Questions and answers on a minibinder for glucosamine-6-phosphate deaminase

Target, glucosamine-6-phosphate deaminase from Jeotgalicoccus (possibly one domain of it): MAMNFKIFESKEVADLFLADLLRKQIHNNPESILALDTNVELSRSYEKLVGELRNHPADLSEIQLYAVGKDGLEVFKKLDLPSSQIDEGGTADDLDSKGKKKVNVAVLNLNDNKKVGFNNDNEDLFKAKELFVYASGSNSSDAVRALYEAALDGGSSLSEIKNHRMVTVVIDIDAAADLDSDIVDYYTYKFA
Binder, the 63-residue starting design: SEKAEEIAEALRELAPILGGGDFIEVVYALLKKYEDDEEIREAIKEVMNEYLEMMEELEEEAR

In silico complex, binder last:
């Protein structure tokens, strides 16, 4: 059991890394069920996903996208998916009741108030086969530290995420500002 | 140096072949390998910055 951190020198690099990771997930499993957070902090990552798909195409015709939060059709419109492939306001409960399939990948934002996903109402998304937790900027640094320090047997959503068998935390260096320097050195993709 | 130029050219040849995440992984592996060679590190950083600019152009053209 290991929560892995990937700390990048800039938000731009973190966004590109996550974008290509999503492209590869779709390429490797064209029937992927993806739960993607609509938080504006991730909007640049999804723009880069469009660019990655232009550069390295993948088959989007069989994926299912669950928008975590609001305005999913608008947020993902540049992917040019039929509306039948995008579930707005959907939850893991909706998936579970309809198809008995787990979400393959969930991408959830960790906000300044230490909540993960849209208002932390979607705890079933922590059961995704693979979970990516995203944070950027210095305003997120306290929340990132709280996630790193969360007790495994705690009662919080951070503790539940930390107990997940396949979690990667993707952040920029500014979001890592409150982590000890030896921890940052261990996980950072050092550009400088 | 000649070695810095060779590494930079190798990265430029890999850039169109690799997806962005894989290219990032190669760049950072090389930066770690050459953590004590500032000339090589600067050459690698230059290629990475060029790559990021290219990706921004692709995003804009896709709009």
């Amino acid at each position: 059991m290991a929560m892995n951190f990937k700390i990048f020198e800039s938000k731009e690099v973190a966004d590109l890394f996550l974008a290509d990771l999503l492209r590869k997930q779709i390429h490797n499993n064209p029937e992927s069920i993806l739960a993607l957070d609509t938080n504006v902090e991730l909007s640049r990552s999804y723009e880069k996903l469009v660019g990655e798909l232009r550069n390295h195409p993948a088959d989007l015709s069989e994926i299912q996208l669950y928008a975590v939060g609001k305005d999913g059709l608008e947020v993902f419109k540049k992917l040019d998916l039929p509306s039948s492939q995008i579930d707005e306001g959907g939850t893991a409960d909706d998936l579970d009741s309809k198809g008995k399939k787990k979400v393959n990948v969930a991408v959830l934002n960790l906000n300044d108030n230490k909540k993960v996903g849209f208002n932390n109402d979607n705890e079933d998304l922590f059961k995704a086969k693979e979970l990516f937790v995203y944070a950027s900027g210095s305003n997120s640094s306290d929340a990132v530290r709280a996630l790193y320090e969360a007790a495994l047997d705690g009662g919080s959503s951070l503790s539940e995420i930390k107990n997940h068998r396949m979690v990667t935390v993707v952040i920029d260096i500014d979001a890592a500002a409150d982590l000890d320097s030896d921890i940052v050195d261990y996980y950072t993709y050092k550009f400088a | 140096s000649e070695k810095a130029e060779e590494i930079a050219e190798a990265l430029r040849e890999l850039a169109p072949i690799l997806g962005g995440g894989d290219f990032i992984e190669v760049v950072y592996a090389l930066l770690k390998k050459y953590e004590d060679d500032e000339e090589i590190r600067e050459a690698i950083k230059e290629v990475m910055n060029e790559y990021l600019e290219m990706m921004e152009e692709l995003e804009e053209e896709a709009r």

What does the binder face? The target's site combines two helical stretches, Glu12 to Lys24 and Arg44 to Asn55, with strand residues Lys6 and Phe8 and the chain's last residues, Tyr189 to Ala192. Phe8, Val13, Leu16, Phe17 and Phe191 offer greasy surface, while Glu12, Asp20, Glu47 and Glu52 sit among Lys24, Arg44, Lys48 and Arg54.

How does the starting design meet it? Binder helix 2 lays Ile24, Tyr28 and Leu31 on the greasy patch and the target's tail. Binder helix 3 adds Met48 and Leu52, plus charged residues such as Glu56 and Glu59. Every structure and outcome here is a model's prediction, not a measurement, so experiments could disagree.

In each round, mutations are made to the working design, the best version so far.

1. My supervisor asks me to check this: is the Tyr28His/Ala62Val version predicted to be a better binder than the working design? Tyr28, in helix 2, packs against the target's Tyr189, Lys190 and Phe191. Ala62, near the end of helix 3, only grazes Val50 and Arg54.
Result: Yes, it is the better binder by prediction, and both mutations are carried forward. His28 keeps only Tyr189, while Val62 now packs against Val50. Binder Ile24 and Val27 also gain contact with Phe191. Valine's larger nonpolar side chain probably suits Val50, but the round can't divide the credit.

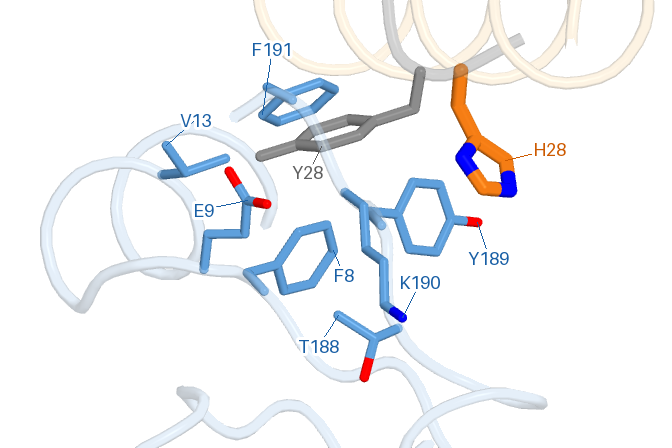
Close-up of Tyr28His with target residues Tyr189, Lys190 and Phe191; the old side chain is gray, the new one orange and the target's residues blue. Here and below, any dashes link polar atoms that lie close in one sampled model; the text counts only contacts that most of the models share.

2. Real talk, is Gly19Gln/Gly21Arg bad news for predicted binding? Gly19 lies in the loop before helix 2, lightly touching the target's Asp20, Arg23, Glu52 and His56. Gly21, at the start of the helix, hydrogen-bonds to Asp20 through its backbone.
Result: Yes, predicted binding suffers badly, and the working design stays as it was. The model can't place this variant reliably, so its contacts can't be read. Two large side chains replacing glycines may simply crowd a tight spot.

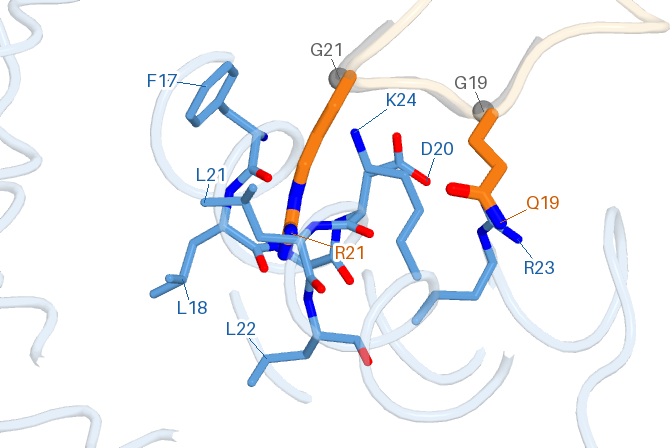
Close-up of Gly19Gln/Gly21Arg laid onto the earlier design's pose, with target residues Asp20, Arg23 and Lys24.

3. How would you characterise the impact of Leu18Val/Glu56Arg on the modelled bound state? Leu18, in the loop, hydrogen-bonds to the target's His56 through its backbone. Glu56, in helix 3, sits near the target's Glu12, negative beside negative.
Result: The bound state is predicted to be stabilised, and both mutations are kept. Val18 retains the backbone hydrogen bond. Arg56 packs against Glu12 and forms a salt bridge with it, so swapping repulsion for attraction is a likely contributor, though the two changes aren't tested apart.

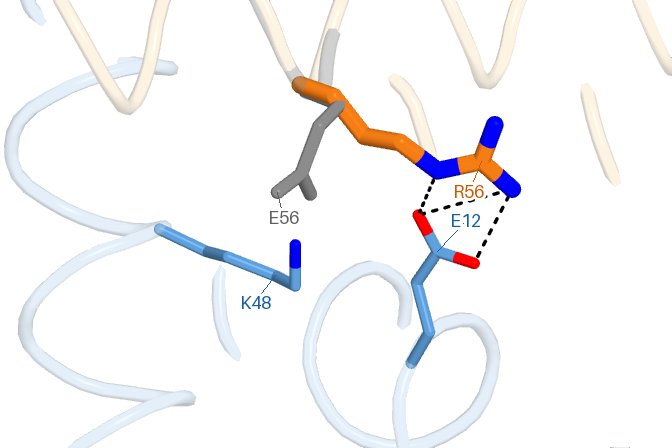
Close-up of Glu56Arg with target residues Glu12 and Lys48.

4. Does Ile24Tyr/Arg63Lys raise, lower or preserve predicted binding to the target? Ile24, in helix 2, is buried against the target's Val13, Leu16, Phe17, Tyr189 and Phe191. Arg63, the last residue, has only slight contact with Lys78.
Result: It lowers it, by a wide margin, and neither mutation is kept. Tyr24 touches Phe8, Glu9 and Val13 and hydrogen-bonds to Glu9, but loses the other greasy partners. Neighbouring Glu25 loses its links to Lys6 and Tyr189. Lys63 sits near Arg44, a like charge. Tyrosine is probably too large and polar for Ile24's place.

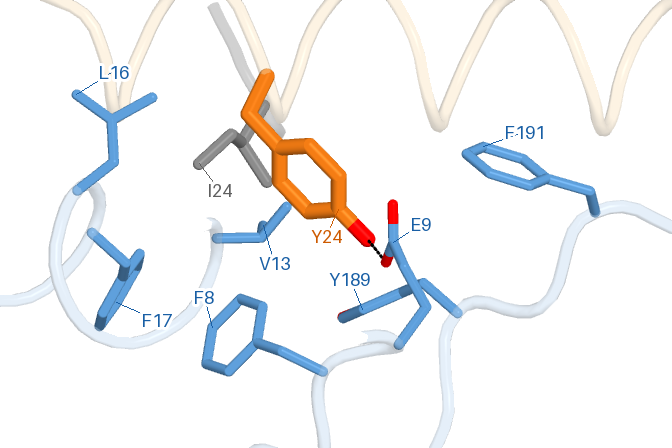
Close-up of Ile24Tyr with target residues Val13, Leu16, Phe17, Tyr189 and Phe191.

5. Does Met48Val/Glu59Lys hurt the binder's predicted binding? Met48, in helix 3, packs on the target's Phe191. Glu59, further along that helix, forms a salt bridge with Lys48 but also lies near Glu47.
Result: Yes, it hurts predicted binding severely, and the working design is unchanged. Val48 hardly reaches Phe191, as its shorter side chain might suggest. Lys59 switches its salt bridge to Glu47 and now sits near Arg44, another positive charge. Which mutation costs more is unknown.

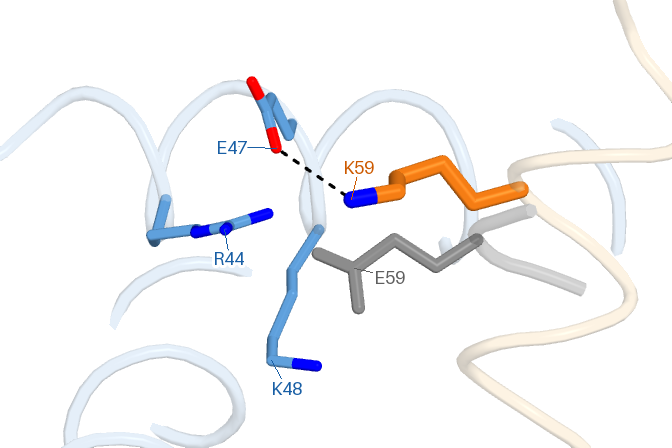
Close-up of Glu59Lys with target residues Arg44, Glu47 and Lys48.

6. What would you expect if Arg56Lys were applied to the binder and then modelled against the target? Arg56 packs against the target's Glu12 and holds it in a salt bridge.
Result: Expect weaker binding, by prediction, so Arg56 stays. Lys56 keeps both the packing and the salt bridge. The only recorded loss is elsewhere, where binder Leu58 no longer packs on Gly51. The contacts don't really explain the drop, but this mutation is tested alone, so the preference for arginine over lysine belongs to position 56.

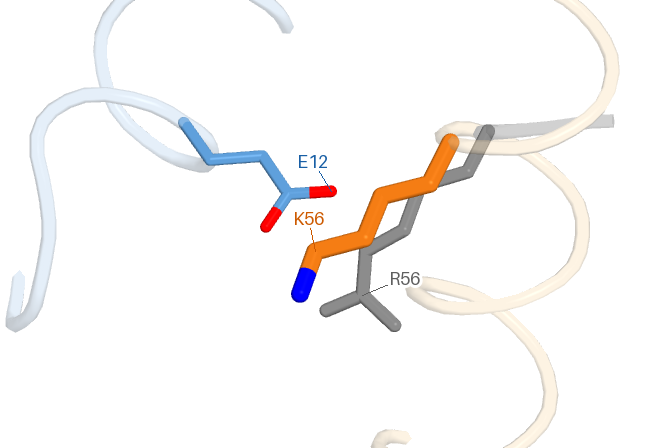
Close-up of Arg56Lys with target residue Glu12.

7. A colleague wants a second opinion: is the Lys45Arg version predicted to be a better binder than the working design? Lys45, in helix 3, packs on the target's Phe191 and Ala192, and its side chain hydrogen-bonds to the backbone of Ala192.
Result: Yes, it is predicted to be the better binder, and Arg45 is carried forward. Arg45 packs on Phe191 and hydrogen-bonds to that residue's backbone instead. Binder Arg41 picks up a hydrogen bond to the backbone of Ala192, although Arg56 loses its packing on Glu12 and keeps the salt bridge. Arginine's larger polar group may serve the target's tail better.

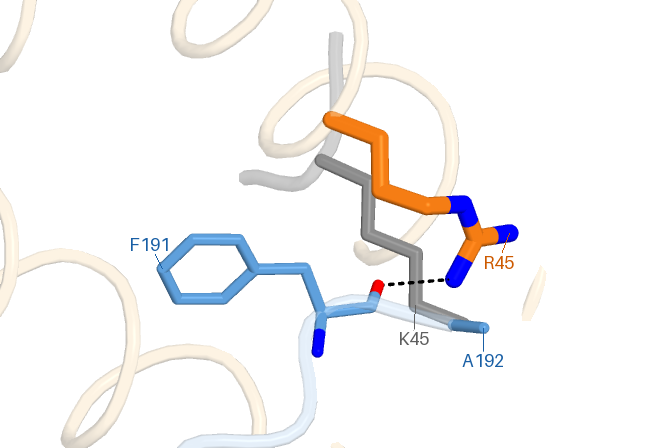
Close-up of Lys45Arg with target residues Phe191 and Ala192.

8. Honestly, is Leu31Asn/Leu52Phe bad news for predicted binding? Leu31, in helix 2, packs on the target's Phe191. Leu52, in helix 3, packs on Glu12 and Val13.
Result: Yes, predicted binding suffers heavily, and both leucines stay. No trustworthy placement comes out of the model, so the new contacts are unknown. Polar asparagine is probably a poor partner for Phe191, and phenylalanine may be too big beside Val13, but the pair is not separated.

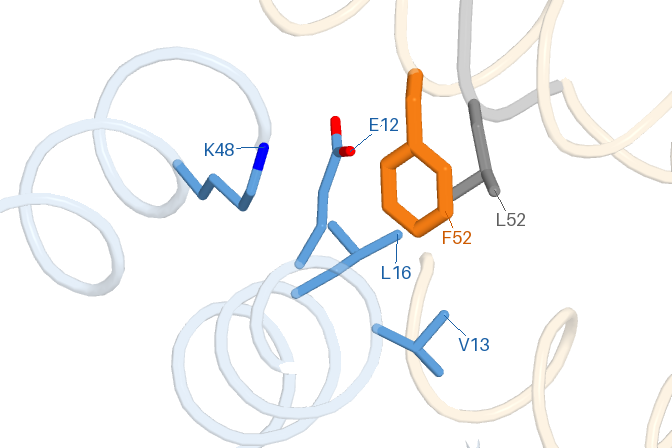
Close-up of Leu52Phe with target residues Glu12, Val13, Leu16 and Lys48.

9. How would you describe the effect of Leu31Tyr/Arg56Tyr on the modelled bound state? Leu31 again starts from its packing on the target's Phe191, and Arg56 from its salt bridge with Glu12.
Result: The bound state is predicted to be strongly destabilised, and the working design stands. The variant's pose is too uncertain to read. Tyrosine carries no positive charge to pair with Glu12, which is a plausible part of the loss, with Leu31Tyr possibly adding to it.

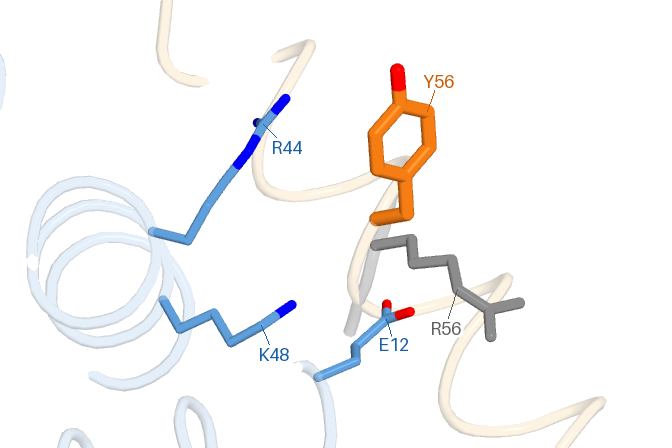
Close-up of Arg56Tyr with target residues Glu12, Arg44 and Lys48.

10. Would Val27Ile/Leu31Lys raise, lower or preserve predicted binding? Val27 and Leu31, one helical turn apart in helix 2, both pack on the target's Phe191.
Result: It lowers it, and neither mutation is kept. Ile27 has no lasting contact, and Lys31 just brushes Glu9. In helix 3, Arg45 loses its packing on Phe191 and Arg41 its hydrogen bond to the backbone of Ala192. A charged lysine is likely a weak substitute for a greasy side chain against Phe191.

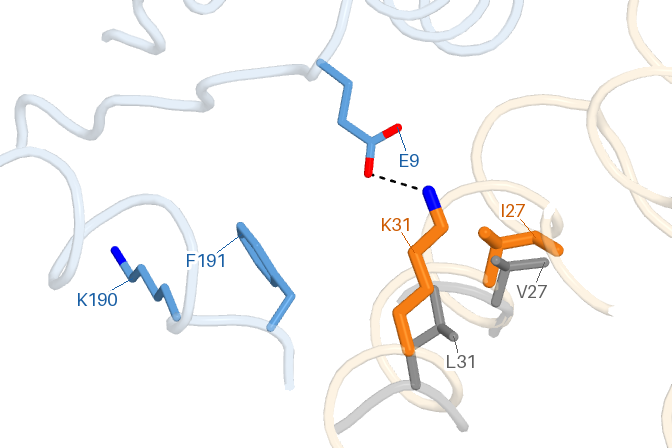
Close-up of Val27Ile/Leu31Lys with target residues Glu9, Lys190 and Phe191.

11. Does Gly19Ala/Arg56Leu hurt predicted binding? Gly19, in the loop, makes slight contact with the target's Asp20, Arg23, Glu52 and His56. Arg56 holds Glu12 in a salt bridge.
Result: Yes, it hurts predicted binding badly, and both original residues remain. Once more the model offers no dependable pose. Leucine can't form the salt bridge with Glu12, a likely cost, but the share owed to Gly19Ala is unknown.

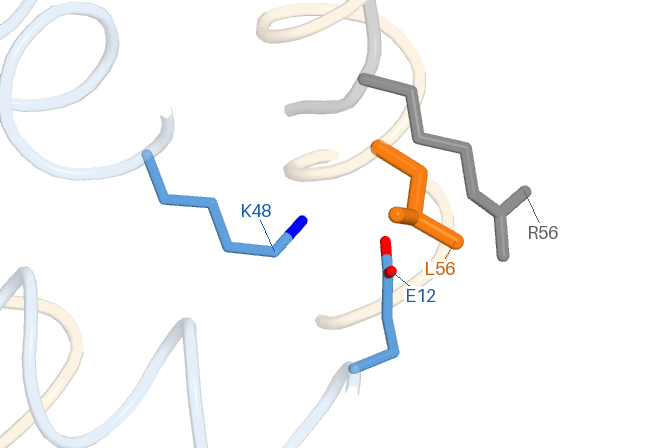
Close-up of Arg56Leu with target residues Glu12 and Lys48.

12. What would you expect if Arg45Ile were applied and the complex modelled again? Arg45 packs on the target's Phe191 and hydrogen-bonds to its backbone through the side chain.
Result: Expect weaker binding, as predicted, so Arg45 stays. Ile45 still packs on Phe191, but its nonpolar side chain can't hydrogen-bond, which probably accounts for some of the loss. Arg41 also drops its hydrogen bond to Ala192's backbone, despite a new salt bridge between binder Glu61 and target Arg54.

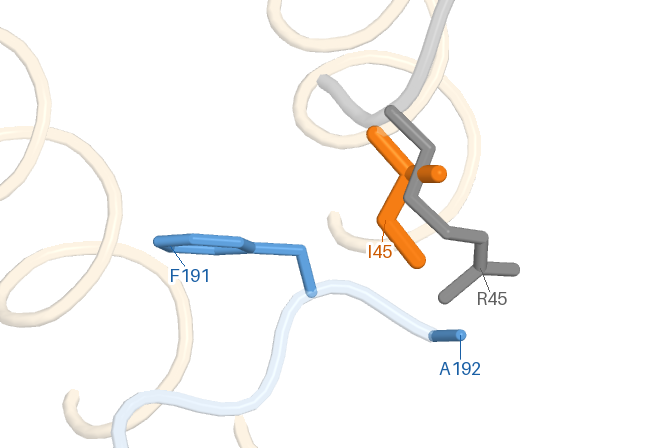
Close-up of Arg45Ile with target residues Phe191 and Ala192.

13. I'd be grateful for a check: is the Gly20Tyr/Glu61Gln version predicted to be a better binder than the working design? Gly20, at the start of helix 2, hydrogen-bonds to the target's Glu52 through its backbone. Glu61, late in helix 3, has no steady contact in the working design.
Result: No, it is predicted to be a far poorer binder, and neither mutation is adopted. The pose can't be trusted, so contacts give no explanation. Tyrosine's bulk in place of glycine is the likelier problem, though that is an inference.

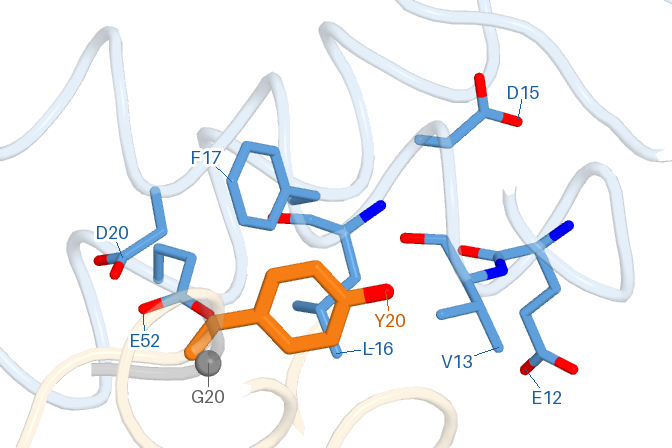
Close-up of Gly20Tyr laid onto the earlier design's pose, with target residues Leu16, Asp20 and Glu52.

14. Is Leu52Ser/Glu59Leu bad news for predicted binding? Leu52 packs on the target's Glu12 and Val13. Glu59 forms salt bridges with Arg44 and Lys48, with Glu47 also close by.
Result: Yes, predicted binding drops sharply, and the working design keeps both residues. There is no reliable pose to inspect. Serine offers little greasy surface to Val13, and leucine can't pair with Arg44 or Lys48, so either change could contribute.

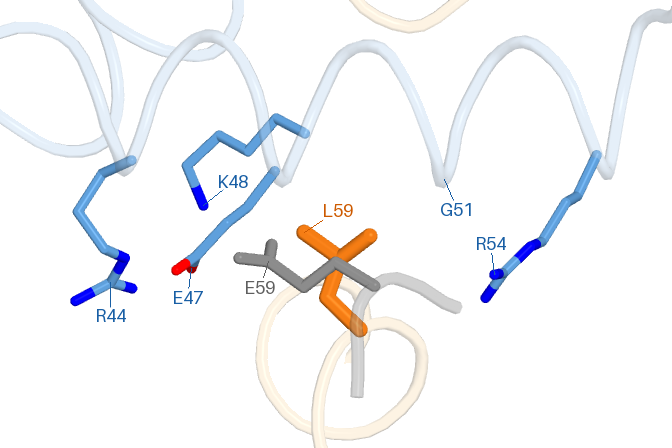
Close-up of Glu59Leu with target residues Arg44, Glu47 and Lys48.

15. How would you characterise the impact of Leu31Ala/Met55Arg on the modelled bound state? Leu31 packs on the target's Phe191. Met55, in helix 3, packs on Leu16, Gly51 and Glu52.
Result: The bound state is predicted to be stabilised, and both mutations are carried forward. The smaller Ala31 still packs on Phe191. Arg55 keeps Leu16 and gains a salt bridge with Glu52, an attraction methionine couldn't offer and a likely help. His28's side chain now hydrogen-bonds to the backbone of Lys190, while Tyr51 loses Leu16.

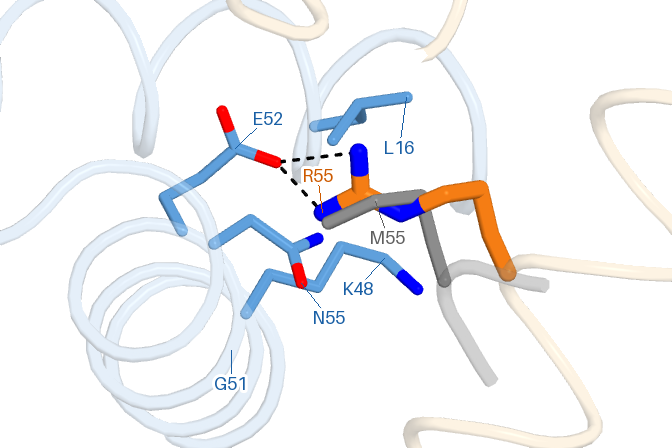
Close-up of Met55Arg with target residues Leu16, Gly51 and Glu52.

16. Does Gly20Ala/Lys32Gln/Val62Ile raise, lower or preserve predicted binding? Gly20 makes its backbone hydrogen bond to the target's Glu52. Lys32, in helix 2, has no steady contact, and Val62 only skims Arg54 and Lys78.
Result: It raises it, and all three mutations are kept. Ala20 packs on Leu16 and hydrogen-bonds through its backbone to both Asp20 and Glu52. Ile62 packs on Val50 and Arg54, while Gln32 still touches nothing steadily. The added nonpolar surface at 20 and 62 may help, but the three aren't tested apart.

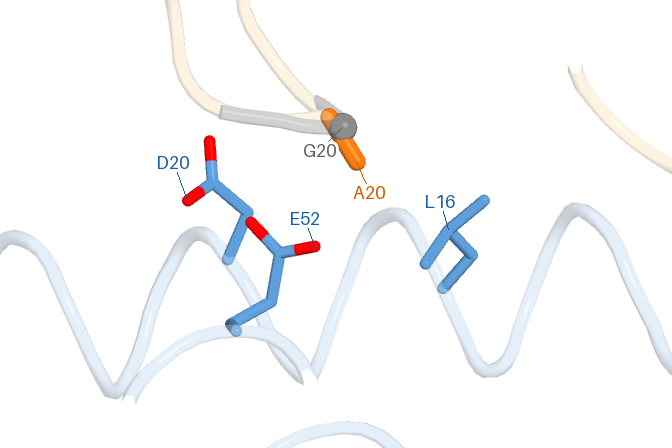
Close-up of Gly20Ala with target residues Leu16, Asp20 and Glu52.

Which design ends up best? The version from round 16 does, and it is predicted to bind far better than the starting design: SEKAEEIAEALRELAPIVGAGDFIEVVHALAQKYEDDEEIREAIREVMNEYLEMRRELEEEIR

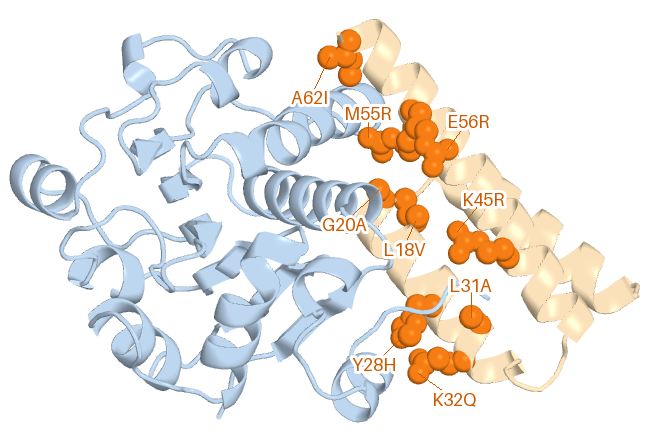
The whole final complex, with the target pale blue, the binder pale orange and side chains that differ from the start shown as orange spheres.

What does this target want from a binder? The predictions favor a greasy core flanked by well-matched charges. Ile24 fills the patch formed by Val13, Leu16, Phe17, Tyr189 and Phe191, and Met48 and Leu52 extend it; every replacement tried at these three positions comes out far worse, though always alongside another mutation. At position 31, facing Phe191, leucine and then alanine serve, while asparagine, tyrosine and lysine all appear in losing pairs.

Which charges matter? Arginine at 56 suits Glu12, and the lysine test, made alone, shows that positive charge by itself isn't enough. Arginine at 45 suits the target's tail better than lysine or isoleucine, both compared singly. Arginine at 55 pairs with Glu52, and glutamate at 59 pairs with Lys48; lysine and leucine at 59 both fall in losing pairs.

What is best avoided? Bulk at the start of helix 2 looks risky. Position 20 accepts alanine but not, it seems, tyrosine, and changes at Gly19 and Gly21 appear only in heavily losing combinations. Where mutations were made together, these remain leads to test one at a time.